Biochemist: How does a nanobody grip a surface where greasy side chains lie among charged loops and exposed backbone? It has to bury the hydrocarbon without stranding polar groups. Our target is a Phage-Barnase-EndoU-ColicinE5/D-RelE like nuclease 2 domain-containing protein from Bacillota.

The target sequence is MDILPKKKKESATDPYTTANTMAALEFDANDVCEELKAITVKDYAETMFDDRNAAAPPFFVFYRNIQTKDVYIKVKIRDKATGKVFCVSFHFVRYPKPSPLPYEG

The starting nanobody is QVQLQESGGGLVQAGGSLRLSCAASGSTISKYFSTWYRQAPGKQREWVATMVFGEPIHYASSVEGRFTLSRDNAKNTVYLQMNSLKPEDTAVYYCNLVTIVDGYWGQGTQVTVSS

Structural biologist: Every structure and effect here is a prediction, with no binding measurements behind it. Numbering runs sequentially along each chain, without an antibody scheme. Replacements are always in the binder, and each mutant is compared with the template, the best design so far.

Biochemist: Explain what I100F/D102L does to binding.

Structural biologist: It leaves predicted binding about unchanged. In CDR3, I100 rests against target L36 and V85, and phenylalanine also reaches I39 and V75, with no net benefit for the pair. Neither residue at 102 makes a lasting contact. The starting design remains the template.

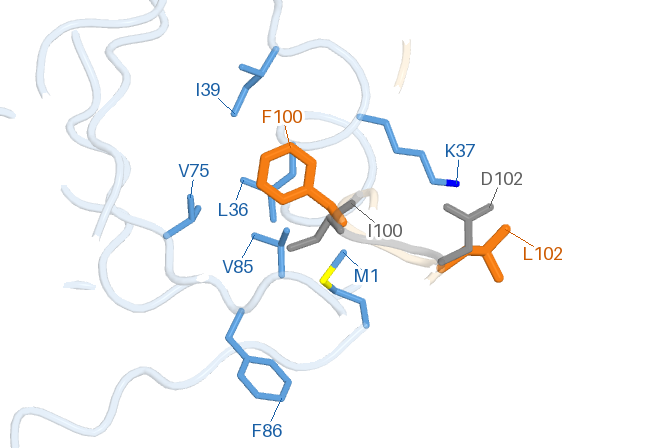
I100F/D102L near target L36, I39, V75 and V85, with old side chains gray, new ones orange and target residues blue. These views use one predicted model apiece and draw its polar contacts as dashes; only those that persist from model to model count as bonds in the text.

Biochemist: F53V/G103V would impair recognition of the target. True?

Structural biologist: True, predicted recognition suffers badly, and no reliable binding arrangement emerges. In the template, CDR2's F53 covers target I39, T40, V41 and F62, while CDR3's G103 grazes target G83. Losing the ring or restricting the flexible glycine could each be responsible.

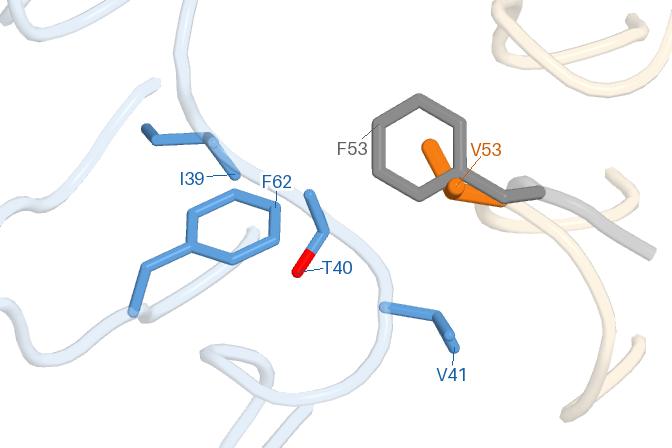
F53V with target I39, T40, V41 and F62.

Biochemist: Would you expect I100V to help the binder engage?

Structural biologist: Yes, it should help. Valine keeps isoleucine's contacts with target L36 and V85. Elsewhere, binder F33 gains target V75, and binder W105 hydrogen-bonds to the target's A81 backbone. Perhaps the shorter side chain lets the surfaces settle together. This becomes the template.

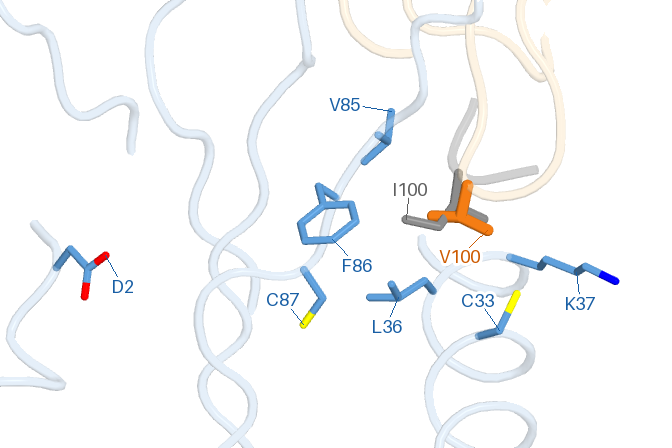
I100V with target L36, K37 and V85.

Biochemist: Is F53V/E55W worth synthesizing for tighter binding?

Structural biologist: No, it is predicted to bind far worse. V53 loses the ring's hold on target I39, T40, V41 and F62. Position 55, also in CDR2, trades target Y103 for V41 and F62, so tryptophan covers some of the vacated patch without rescuing the pair. Binder F33 and V98 also lose contacts.

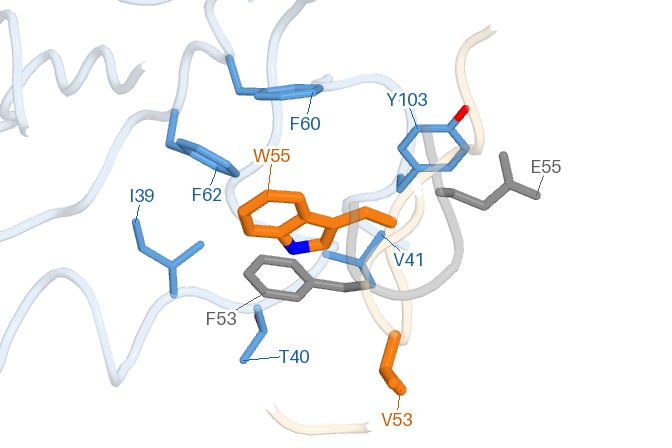
F53V/E55W with target I39, V41, F62 and Y103.

Biochemist: Is P56V/V98A a stronger binder than the template?

Structural biologist: Yes, stronger by prediction. CDR2's V56 lies against target Y44 and Y103, as proline did. In CDR3, A98 keeps target K84 but gives up I77, G83 and V85. Binder N96 gains a hydrogen bond to the G83 backbone, perhaps because alanine allows a closer approach, and binder E55 shifts from target Y103 to V41. The credit can't be divided, and both replacements enter the template.

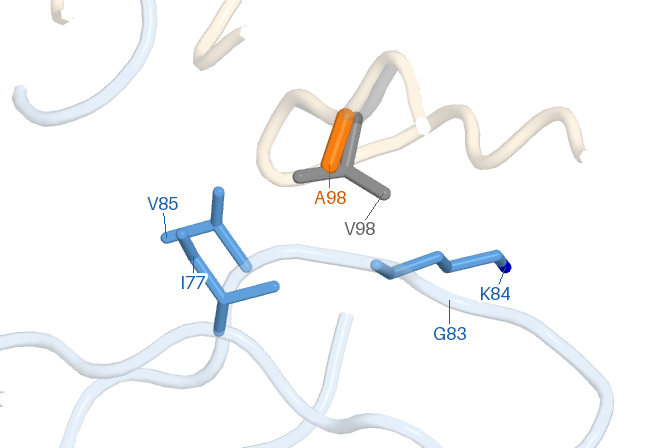
V98A with target I77, G83, K84 and V85.

Biochemist: What does T99S do to binding?

Structural biologist: Predicted binding stays about level. This CDR3 residue hydrogen-bonds backbone to backbone with target V85, and serine preserves that bond. Threonine's methyl group seems dispensable, but the template keeps T99.

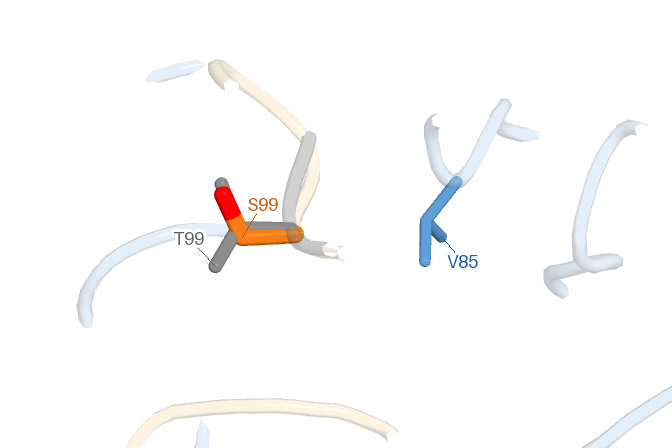
T99S with target V85.

Biochemist: T99I would impair recognition. True?

Structural biologist: True, and the predicted loss is large. The backbone bond disappears, leaving I99 only brushing target V85. Binder framework residues Y37, Q44 and E46 lose contacts too, although W105 gains target T82. Since serine is tolerated, I infer that the backbone pairing depends on a small or hydroxyl-bearing side chain.

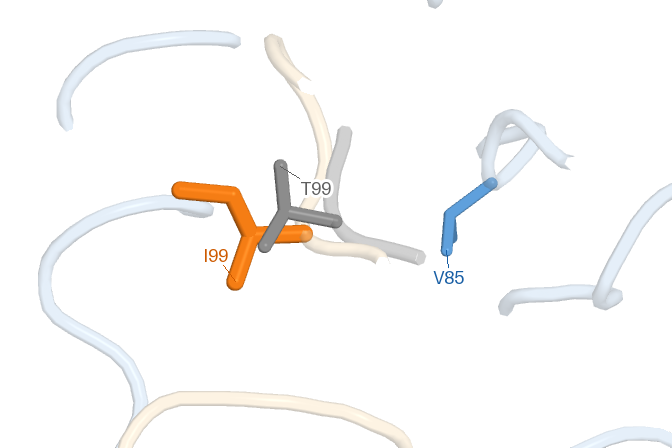
T99I with target V85.

Biochemist: Would you expect D102E to help engagement?

Structural biologist: No, modelled engagement seems unaffected. Both acids merely skim target G83 and K84, so the extra length apparently brings no useful pairing with the lysine. D102 stays.

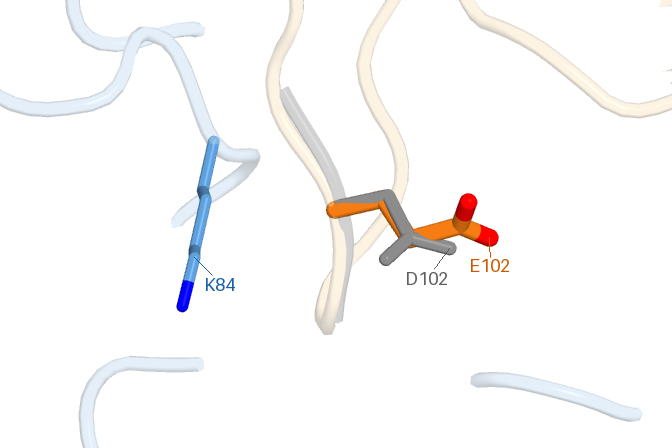
D102E with target K84.

Biochemist: Is T50F worth making if I want tighter binding?

Structural biologist: No, it is expected to bind worse. CDR2's T50 sits against target F60 and I77. Phenylalanine keeps F60, loses I77 and reaches target T47 and P58, while binder W47 rearranges and gains hydrogen bonds to the target backbone. The ring may be displacing its neighbours from a better fit.

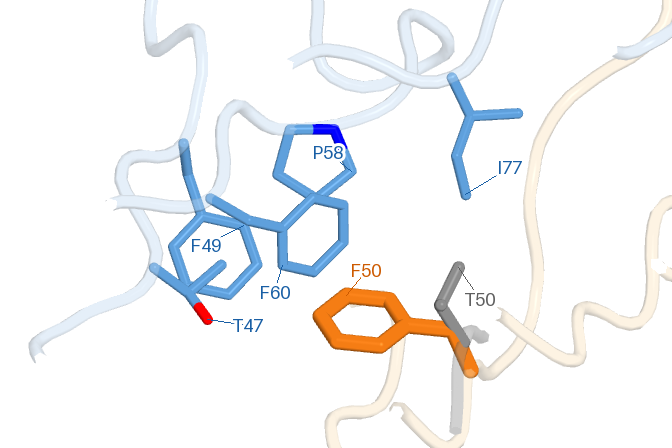
T50F with target T47, P58, F60 and I77.

Biochemist: Does V101F bind more strongly than the template?

Structural biologist: No, it is predicted to be weaker. CDR3's V101 touches target K37 and hydrogen-bonds through its backbone to K84. Phenylalanine retains both and adds target C33, so these contacts don't explain the decline.

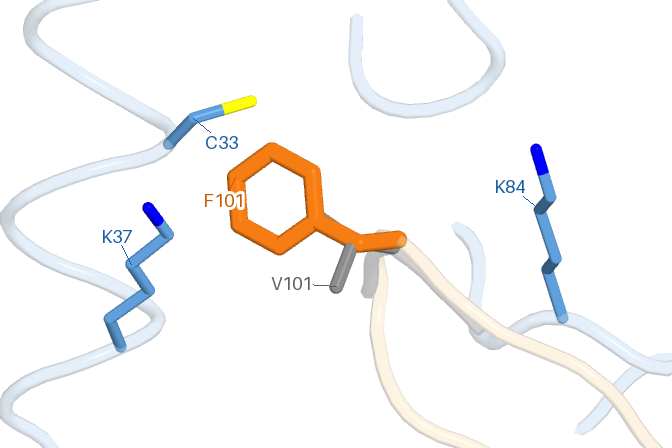
V101F with target C33, K37 and K84.

Biochemist: Explain the effect of D102Y.

Structural biologist: Computed binding is essentially unchanged. Aspartate skims target G83 and K84, and tyrosine only K84. With an acid and an aromatic ring faring alike, this position appears peripheral, and the template stands.

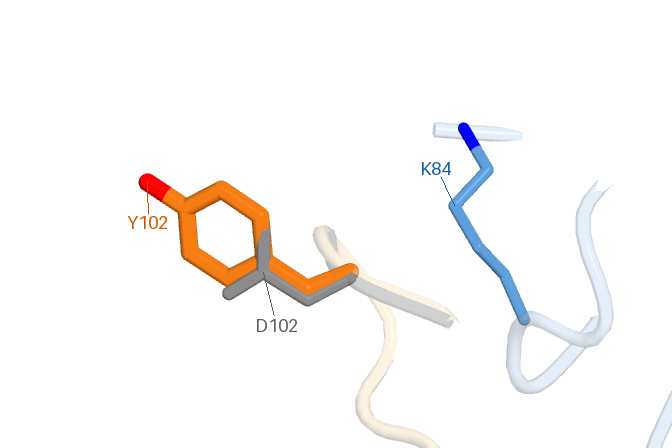
D102Y with target K84.

Biochemist: T50S/F53R would impair recognition. True?

Structural biologist: True, severely so in the prediction. Serine retains only a faint touch on target F60 and I77. Arginine exchanges F53's close fit for glancing contacts with target K37, I39 and V41. A charge probably suits that largely nonpolar patch poorly, but both replacements loosen packing and either could be costly.

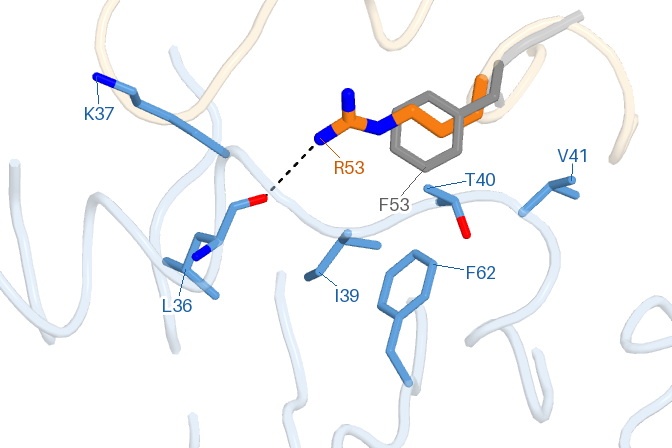
F53R with target K37, I39, V41 and F62.

Biochemist: Should H58N help the binder engage?

Structural biologist: Yes, it is expected to help. In this template, CDR2's H58 hydrogen-bonds to target Y44 and T47. Asparagine drops Y44 but still bonds to and rests against T47. The compact amide may fit more comfortably, though the contacts alone don't account for the gain. N58 joins the template.

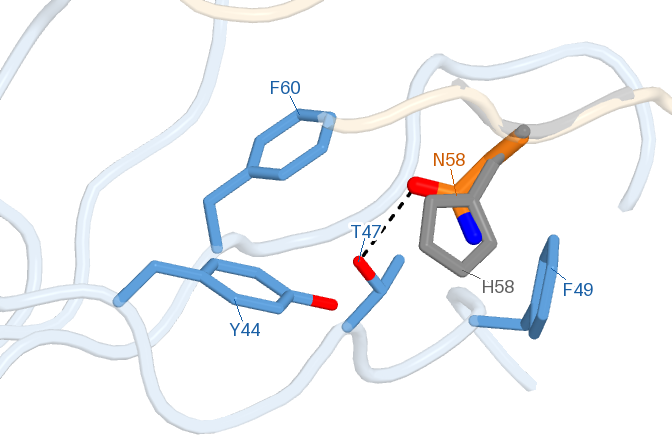
H58N with target Y44, T47, F49 and F60.

Biochemist: Is F33L/F53W worth synthesizing for tighter binding?

Structural biologist: No, predicted binding is much worse. CDR1's F33 spans target F60, F62, V75, I77 and V85, whereas leucine reaches only I77 and V85. W53 keeps F53's partners, and binder N96 loses its bond to target G83. I suspect the underfilled hydrophobic patch at 33, though tryptophan's bulk can't be ruled out.

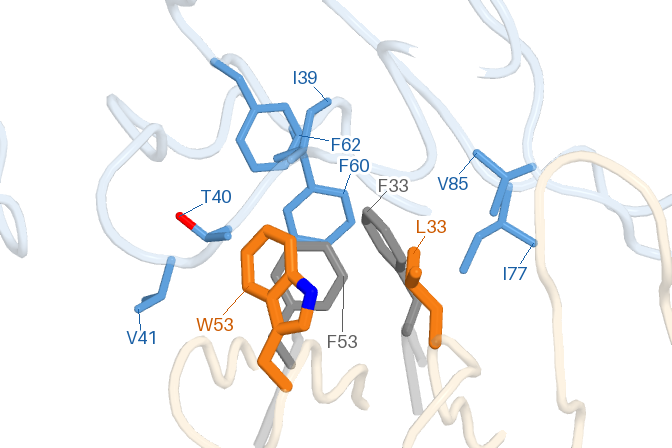
F33L/F53W with target V41, F60, F62, I77 and V85.

Biochemist: Is T50P/V56I a stronger binder than the template?

Structural biologist: No, the prediction is weaker. Proline keeps threonine's contact with target F60, and I56 adds target V41 to Y44 and Y103. However, binder Y37 leaves target P57 and D79, and binder E46 leaves A55. Proline might distort the strand leading into CDR2, but its effect isn't isolated.

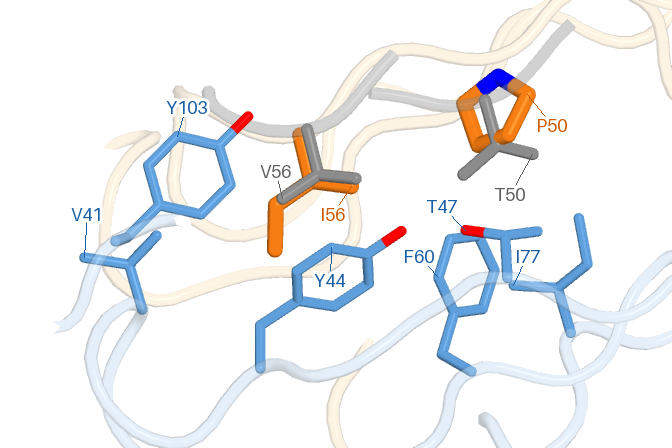
T50P/V56I with target V41, Y44, F60 and Y103.

Biochemist: What does F33R/L97Y do to binding?

Structural biologist: It sharply impairs predicted binding, leaving no dependable model of the complex. Arginine would put a charge where F33 meets target F60, F62, V75, I77 and V85, which is plausibly expensive. Tyrosine enlarges a CDR3 residue that only grazes target G83, and may contribute as well.

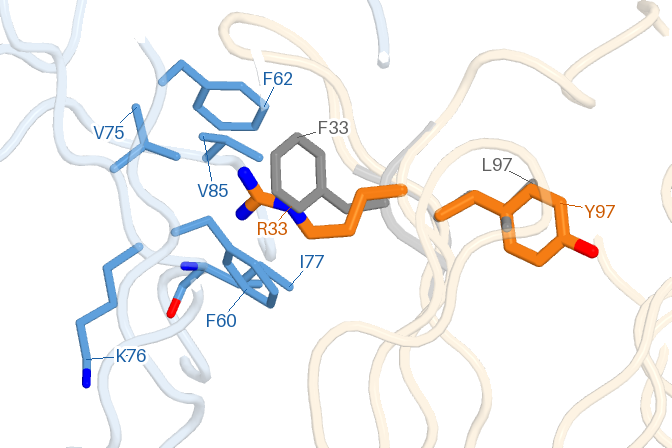
F33R/L97Y laid onto the template's pose, with target F60, F62, V75, I77 and V85.

Biochemist: Which design comes out best overall?

Structural biologist: The one carrying P56V/H58N/V98A/I100V. It is predicted to bind far better than the start, and its interface is modelled with confidence.

Its sequence is QVQLQESGGGLVQAGGSLRLSCAASGSTISKYFSTWYRQAPGKQREWVATMVFGEVINYASSVEGRFTLSRDNAKNTVYLQMNSLKPEDTAVYYCNLATVVDGYWGQGTQVTVSS

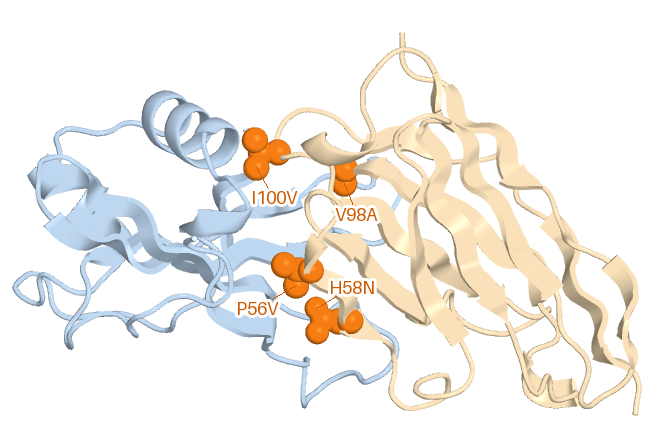
The final complex, target pale blue and binder pale orange, with side chains that differ from the start as orange spheres.

Biochemist: So what does this target want from a binder?

Structural biologist: The predictions favor phenylalanine at binder 33 and 53, covering the hydrophobic surface around target F60, F62, V75 and I39. Every mutant altering either fares far worse, although each carries a second replacement. Framework W47 extends the interface over target F49 and P58, but is never varied.

In CDR3, they favor backbone hydrogen bonding to target V85, with threonine or serine at binder 99, valine at 100 and 101, and alanine at 98 in combination with V56. In CDR2, they favor threonine at 50 against target F60, and asparagine at 58 bonding to target T47. Position 102 tolerates varied chemistry.

They argue against isoleucine at 99, phenylalanine at 50 or 101, and probably charge at 33 or 53. Touching more of the target is no guarantee of better predicted binding, and here the favored designs keep compact side chains around the aromatic anchors.